# A nanobody against a DUF1064 domain protein, one substitution after another

The target is the DUF1064 domain-containing protein from Candidatus Scalindua sp.: MSGARWTSKQLEAFEGKRPKVKAQWATIGGKKHYFRSQWEVDFAYYLEMLKQYKQIQEWEYEPKTFWFEQIKRGVRSYLPDFRVTEKDQSIIYYEVKGYMDARSKTKLKRMKKYYPDVKLQLVQASQIKEIRNKFSFLFK
The starting nanobody, numbered like the target from the first residue shown: QVQLQESGGGLVQPGGSLRLSCAASGSTLIPVFYGWYRQPPGKQREWVATIDFKGRTSYADSVKGRFAISRDNAKNTVYLQMNDLKPEDTAVYYCNAFANRPDSWGQGTQVTVSS

Structure prediction before any mutation:
């Protein structure tokens, strides 16, 4: 999967009931962070597994704020949930989302407009569920 | 760097059993995970089972209770015991020792369930 591209179908699939999320402290791979949801914790466990297997070089939680300096009001910045450094040194940002509200849609649109070369991928709750199934012994 | 070779497939009648093997070579390190996957005719490859280095297992719903994954770390080998086989289990079966992101696949081993 390459490039930061969202189809209308992907965006519409996130328009549903707002799920309950549980923000929490967790230490994963020796890194202590305040994660914003259980889905983020689950994805961090998955990324740490990939790092231990040398499928990726590194991962970071909330690593960099992108500013939309041309914007005077409203959504003026975006902080992706994760940055992953691949084995080939390429960088991919991930946003873990259970649903998409208007503010989140604006952030993605502005990333495409002002940072078109930044690779940003959306991770759906269904993809997290698949990971949990395959590696159920990693999750409790 | 780890090379994987599947074997043990064949033709079997419905209700029958087969045991697949997957031998790892090219490294003395014990893989942390093994996975079995299958590709039915004309369909996409799908996950079947996973086992970690401590022997903890996970299964796809379609095979739970009929298939059993196991490993022998001394032999660097993973197995898939398939019982109560059904026509829908017909597929090429693949093993893998990478996490959720395999880069390549071997030839696999054909399992055909037919009367």

The structures and the verdicts on binding below were all computed; no measured affinity stands behind any of them.

## CDR2 and CDR1 against the F135–F137 stretch

The first mutant carried two substitutions in the starting nanobody, S58D in CDR2 and F98Y in CDR3. S58 had hydrogen-bonded to the target's S136, and F98 had packed against the target's Q55. The mutant scored below the starting design, which remained the current lead. The model could not place either new side chain reliably, so the contacts do not explain the result, and the two changes cannot be told apart.

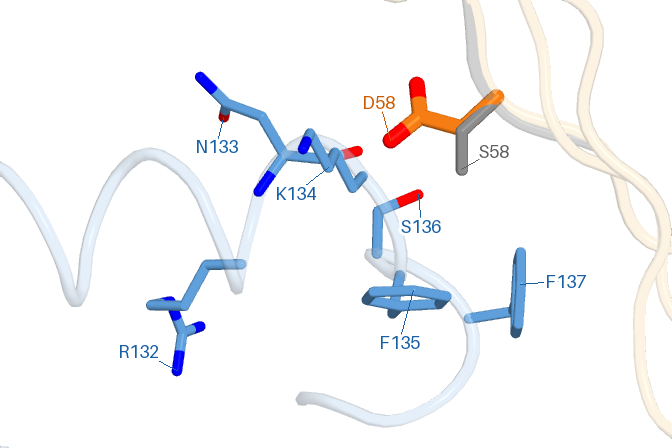
Close-up of S58D, laid onto the earlier design's pose, with the old side chain in gray, the new one in orange and target residues R132, N133, K134, F135, S136 and F137 in blue. Only one of the repeated predictions is pictured each time, with dashes for its possible hydrogen bonds; the discussion ignores those that don't recur across predictions.

The next mutant had a single substitution, F33Y in CDR1. F33 had sat among the target's M49, Y53, F135 and F137, a largely hydrophobic group. The change was predicted to boost binding, and Y33 entered the current lead. In the new model Y33 packed only against F135, while the backbone of the binder's A99 gained a hydrogen bond to Q55 and N100 lost its packing on Y46. Tyrosine keeps the aromatic ring and adds a polar hydroxyl, which may suit this mixed surface, though the shorter contact list does not show why.

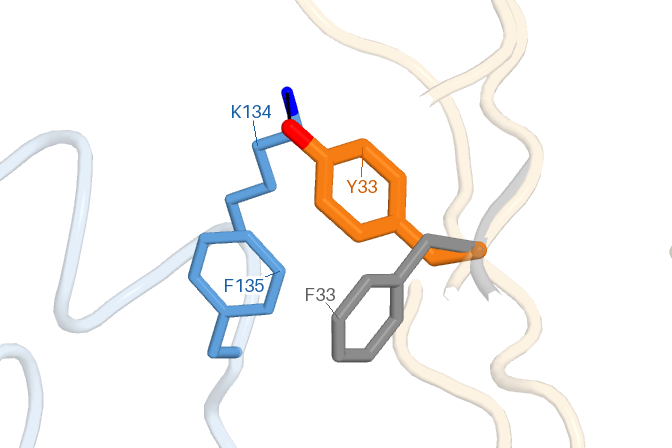
Close-up of F33Y, with the old binder laid onto the new pose, beside target residues K134 and F135.

S58F in CDR2 was then combined with D103E in CDR3. In the current lead, the side chain of S58 hydrogen-bonded to the backbone of the target's K134, and D103 made only slight contact with that same lysine. The modelled interface deteriorated badly, and the lead stood. Neither new residue had a dependable position. Phenylalanine is far bulkier than serine and may not have fitted, but D103E came with it, so the blame cannot be assigned.

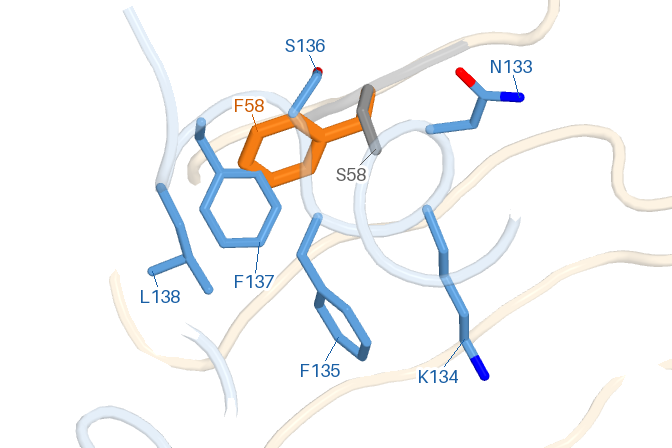
Close-up of S58F, laid onto the earlier design's pose, with target residues N133, K134, F135, S136, F137 and L138.

Another CDR2 mutant paired F53L with S58A. The binder's F53 had packed on the target's Y53, and S58 still held its hydrogen bond to the backbone of K134. This mutant scored above the current lead and replaced it. L53 kept the packing on Y53, while A58 gave up the hydrogen bond and packed on F137 instead. A small nonpolar side chain plausibly suits a place beside phenylalanine, but the gain belongs to the pair.

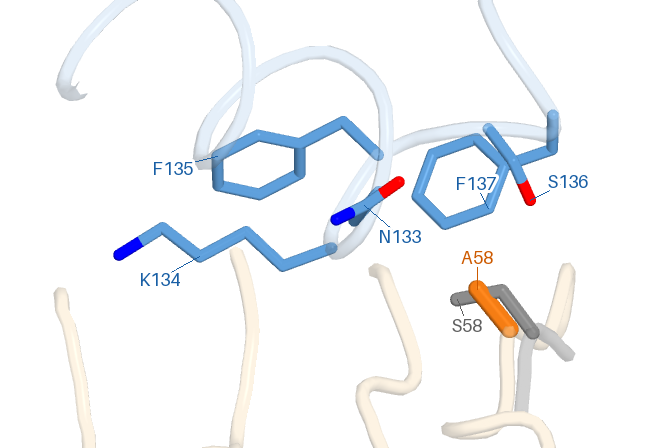
Close-up of S58A, with target residues N133, K134, F135, S136 and F137.

## Three loops around Y53, F135 and E86

V32A in CDR1 and A99L in CDR3 were made together. V32 had packed on the target's Y53 and Q55, and the backbone of A99 had hydrogen-bonded to Q55. Predicted binding was essentially unchanged, and the lead was kept. A32 still reached both Y53 and Q55, whereas L99 only grazed Q55 and the backbone hydrogen bond was gone. The retained packing at position 32 may be why so little moved.

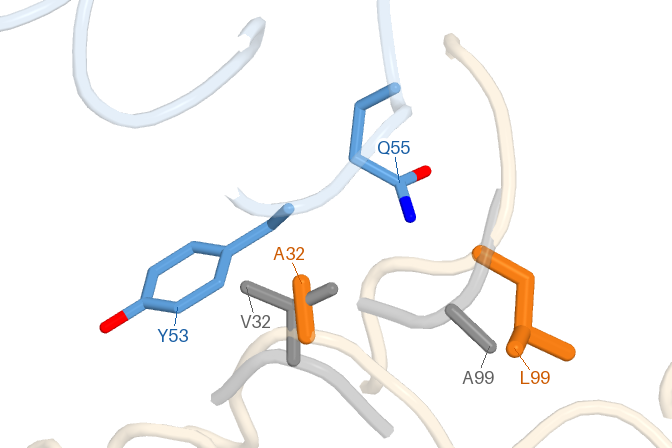
Close-up of V32A and A99L, with target residues Y53 and Q55.

A58V tested CDR2 position 58 alone. A58 had packed on the target's F137. The mutant scored far below the current lead and was dropped. Yet V58 still packed on F137 and touched K134 as well, so the contacts do not account for the fall. One inference is that the extra bulk of valine strained a tight spot.

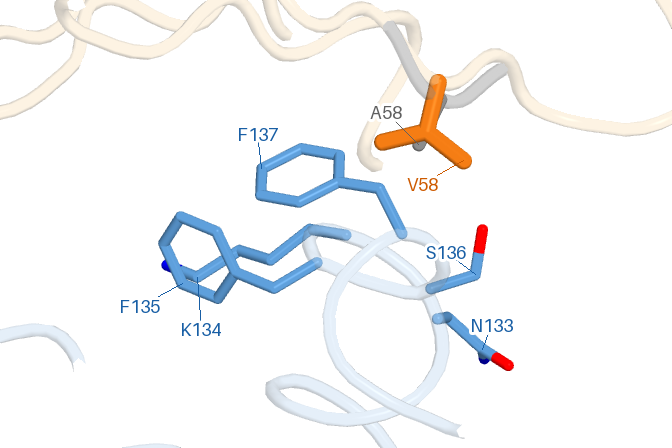
Close-up of A58V, with target residues N133, K134, F135, S136 and F137.

Y33R in CDR1 was joined to N100I in CDR3. Y33 had packed on F135, and N100 had lain at the edge of Q55. Binding was predicted to diminish sharply, and the lead did not change. The model gave no trustworthy placement for either new residue. Arginine puts a positive charge where an aromatic ring had met F135, a likely handicap, but N100I may have contributed.

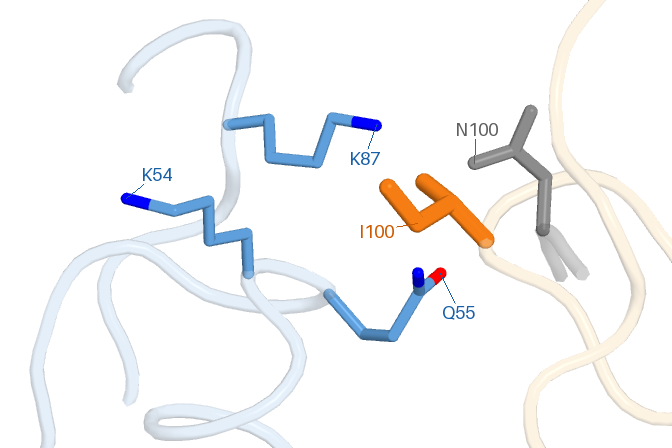
Close-up of N100I, laid onto the earlier design's pose, with target residues K54, Q55 and K87.

D52E in CDR2 came with R101A in CDR3. D52 had packed on F137, while R101 had formed a salt bridge with the target's E86. The modelled interface deteriorated, and the lead stayed in place. E52 kept its packing on F137 and gained a hydrogen bond to Y53, but A101 made no lasting contact with the target. Losing the positive charge opposite E86 is the likelier cost, although the pair was never separated.

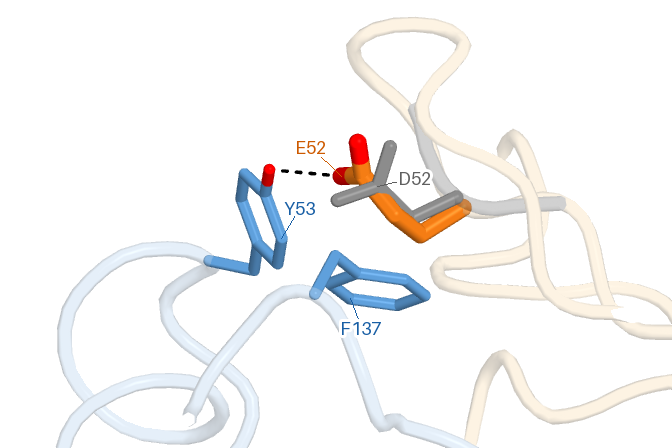
Close-up of D52E, with target residues Y53 and F137.

The following mutant joined Y33H in CDR1 to L53G in CDR2. Y33 had packed on F135, and the binder's L53 on the target's Y53. It scored far below the current lead, which was retained. H33 still packed on F135, but G53 hardly met Y53. Glycine has no side chain to offer that tyrosine, which may explain part of the loss; the share due to histidine is unknown.

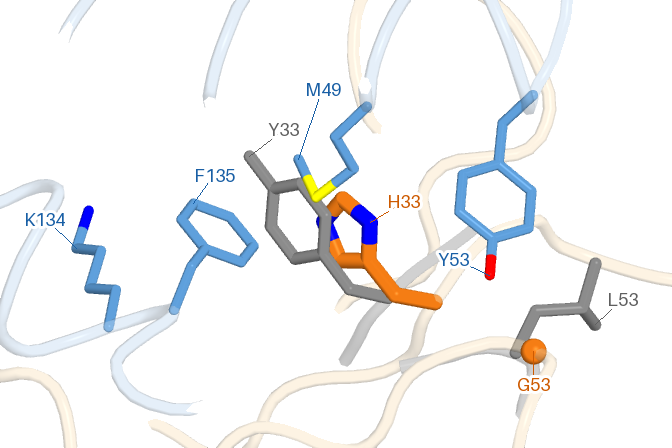
Close-up of Y33H and L53G, with target residues M49, Y53, K134 and F135.

## Q55, L50 and K134 beneath CDR3

K54R in CDR2 and F98L in CDR3 were introduced together. The binder's K54 had packed on the target's Y53, and F98 on L50 and Q55. The modelled interface improved, and both substitutions were carried forward. Directly, they touched less: R54 only skimmed Y53, and L98 packed on Q55 alone. Elsewhere, Y37 now packed on K134, N96 hydrogen-bonded to K134, and the backbone of R101 hydrogen-bonded to Q55. The improvement may rest on those indirect gains, and neither substitution can claim it.

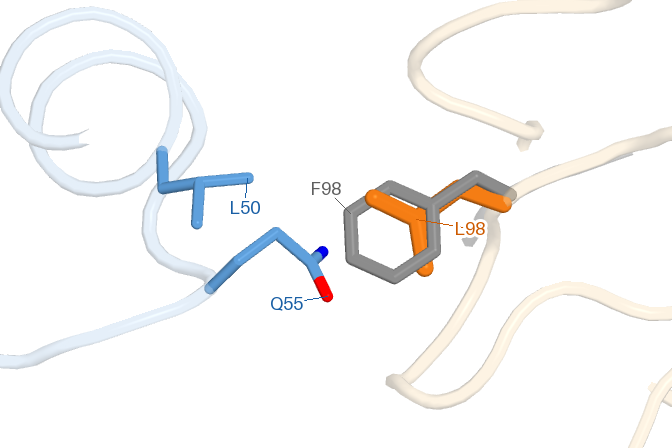
Close-up of F98L, with target residues L50 and Q55.

Y33K in CDR1 was paired with D103S in CDR3. In the new lead, Y33 packed on M49, K134 and F135, and D103 formed a salt bridge with K134. The mutant was predicted to diminish binding severely, so nothing was carried forward. Neither replacement could be positioned with confidence. The pair removed an acid that had partnered K134 and added a lysine near that same positive charge, a plausible source of the loss.

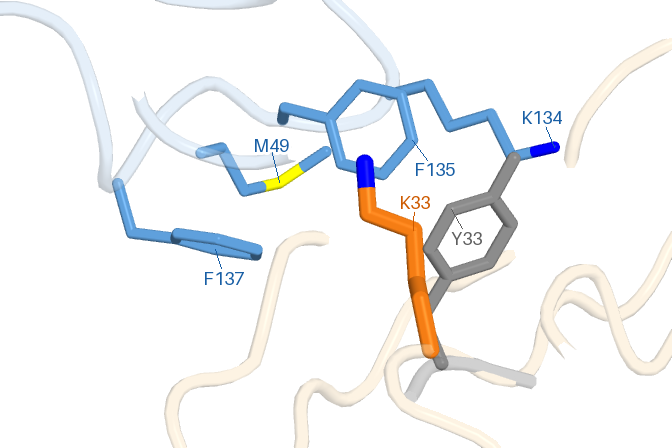
Close-up of Y33K, laid onto the earlier design's pose, with target residues M49, K134, F135 and F137.

V32A returned, this time alone. V32 had packed on Y53 and Q55. The score fell far below the current lead's, and valine stayed. A32 touched only Y53, and three contacts elsewhere vanished: T50 packing on K134, N96 hydrogen-bonding to K134, and N100 hydrogen-bonding to K87. The smaller side chain probably covered too little here. The same substitution had been neutral alongside A99L in an earlier lead, so its effect seems to depend on its surroundings.

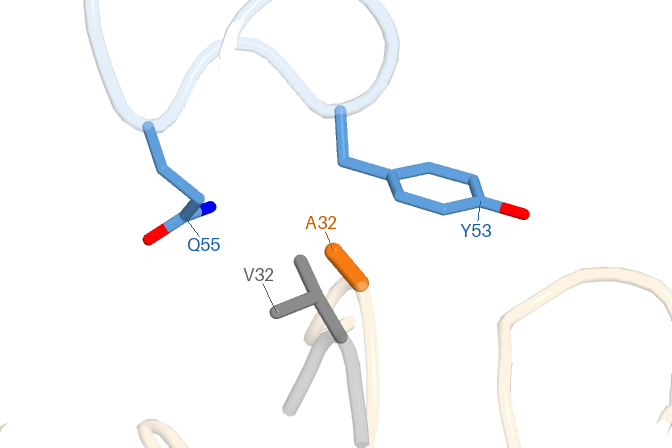
Close-up of V32A, with target residues Y53 and Q55.

D52N in CDR2 accompanied L98P in CDR3. D52 had hydrogen-bonded to Y53 and packed on F137, and L98 had packed on Q55. The modelled interface collapsed in score, leaving the lead as it was. No reliable placement emerged for N52 or P98. Asparagine lacks aspartate's charge and proline stiffens a loop, but the model cannot say which mattered.

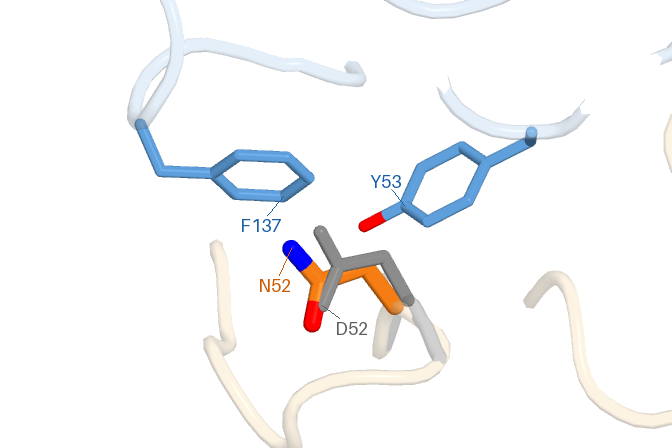
Close-up of D52N, laid onto the earlier design's pose, with target residues Y53 and F137.

V32I in CDR1 and L98K in CDR3 followed. V32 had packed on Y53 and Q55, and L98 on Q55. This mutant scored below the current lead and was not adopted. I32 preserved both contacts, while K98 scarcely met Q55. R54 gained packing on Y53, but Y37 lost its packing on K134, and N96 and N100 lost their hydrogen bonds to K134 and K87. A charged lysine in place of a greasy leucine is the likelier weakness, though this remains an inference.

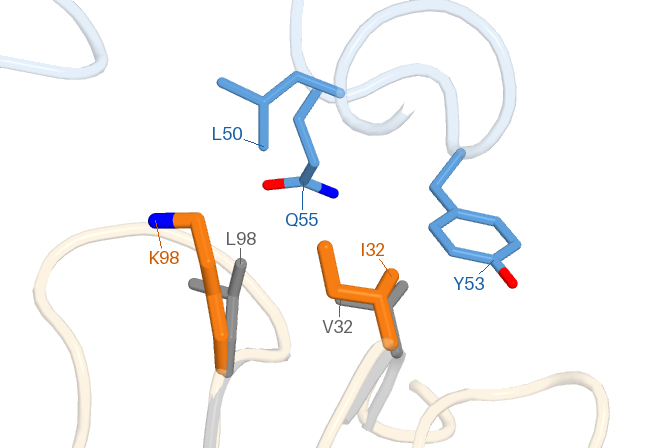
Close-up of V32I and L98K, with the old binder laid onto the new pose, beside target residues L50, Y53 and Q55.

## CDR1, R56 and the salt bridge to K134

Y33T in CDR1 was combined with R56H in CDR2. Y33 had packed on M49, K134 and F135; R56 had hydrogen-bonded to Y53 and packed on F137. Predicted binding dropped steeply, and the lead held. Neither new side chain was placed convincingly. Threonine has no aromatic ring to set against F135, which may have hurt, but R56H is equally open to suspicion.

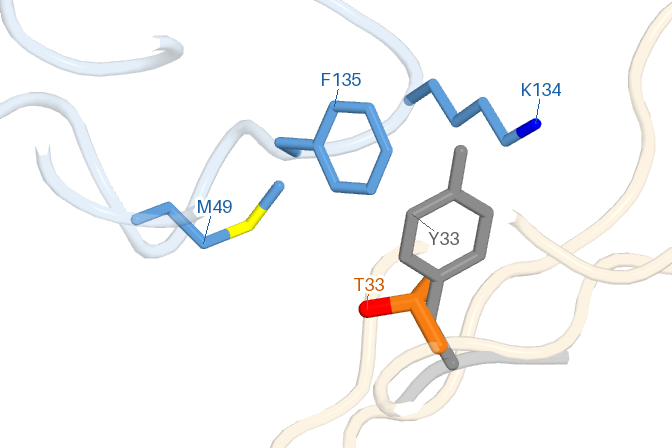
Close-up of Y33T, laid onto the earlier design's pose, with target residues M49, K134 and F135.

A triple mutant put together Y33F, L53F and R56H, the first two restoring residues of the starting nanobody. Y33 had packed on M49, K134 and F135, L53 on the target's Y53, and R56 had both hydrogen-bonded to Y53 and packed on F137. It scored far below the current lead, which survived. The model was unsure where all three new residues lay, so the contacts offer no explanation and no single substitution can be blamed.

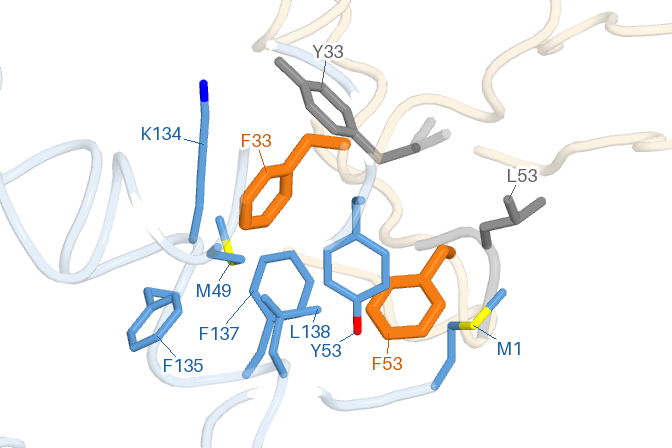
Close-up of Y33F and L53F, with target residues M1, M49, Y53, K134, F135, F137 and L138.

I30N changed a CDR1 residue that had no lasting contact with the target. Binding was nonetheless predicted to diminish greatly, and I30 was kept. N30 made no lasting contact either. Around it, Y33 gained packing on Y53 and N100 a hydrogen bond to K134, but V32 lost Q55, Y37 lost a hydrogen bond to K134, and T50 lost its packing on K134. Swapping a hydrophobic residue for a polar one may have disturbed the loop from within.

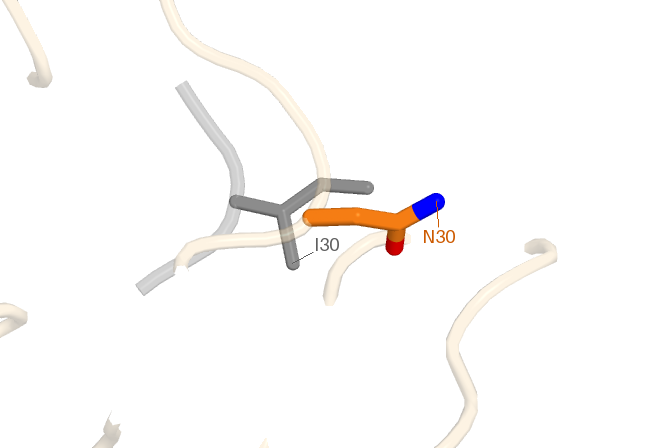
Close-up of I30N, where no target residue is close enough to be drawn.

L98F, P102I and D103E, all in CDR3, were made at once. L98 had packed on Q55, P102 had no steady contact with the target, and D103 had held a salt bridge with K134. The mutant scored above the current lead and took its place. F98 packed on both L50 and Q55, E103 kept the salt bridge, and I102 still touched nothing steadily. D52 and R54 gained packing on Y53, and the backbone of N100 a hydrogen bond to Q55; hydrogen bonds from N96 to K134, A99 to Q55 and N100 to K87 were lost. The larger aromatic ring at 98 may have helped, but the three changes share the credit.

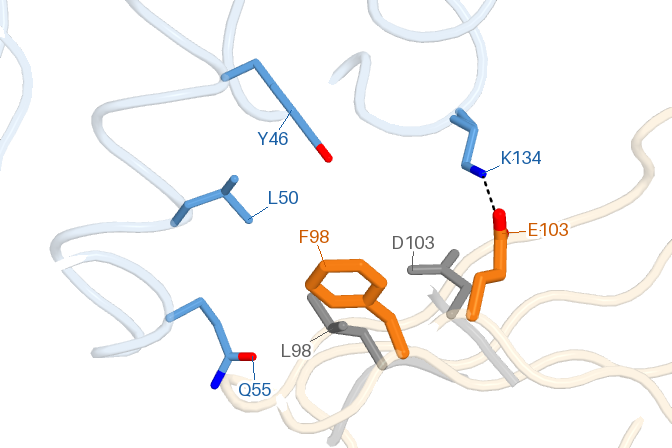
Close-up of L98F and D103E, with target residues Y46, L50, Q55 and K134.

## The whole complex

That last mutant was the best design overall, predicted to bind far better than the starting nanobody, with a confidently modelled interface: QVQLQESGGGLVQPGGSLRLSCAASGSTLIPVYYGWYRQPPGKQREWVATIDLRGRTAYADSVKGRFAISRDNAKNTVYLQMNDLKPEDTAVYYCNAFANRIESWGQGTQVTVSS

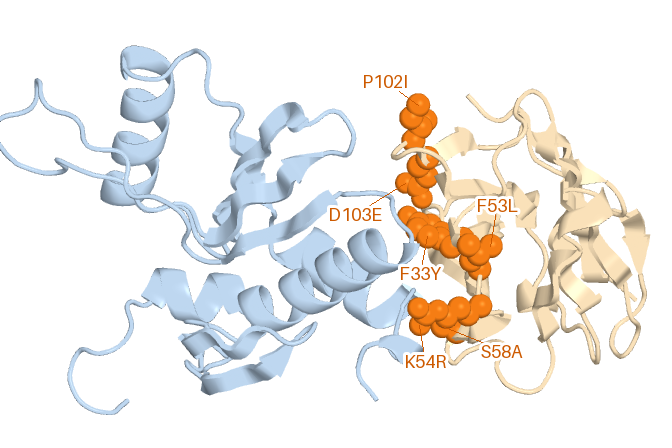
The whole final complex, with the target in pale blue, the binder in pale orange and the side chains that differ from the start as orange spheres.

## What this target wants from a binder

The predictions favor an aromatic residue at binder position 33, against M49 and F135. Tyrosine beat phenylalanine when tested alone; arginine, lysine, histidine and threonine all appeared in mutants that fared far worse, though always with companions. Position 58, beside F137, seems to want something small. Alanine served well, and valine alone was heavily penalized.

Valine suited position 32, facing Y53 and Q55, although the cost of alanine varied with context. At 53, leucine packed well on the target's Y53. At 98, phenylalanine and leucine both appeared in successful designs, while tyrosine, proline and lysine came only in poorer combinations.

Charge matters at the edges. The models favor an acid at 103 to pair with K134, and arginine at 101 to pair with E86. D52 and R56, which bridge Y53 and F137, are best left alone, since every mutant that altered them scored lower, albeit never through a single substitution. Finally, avoid treating residues without contacts as free to change: I30N touched nothing, yet was predicted to be very costly.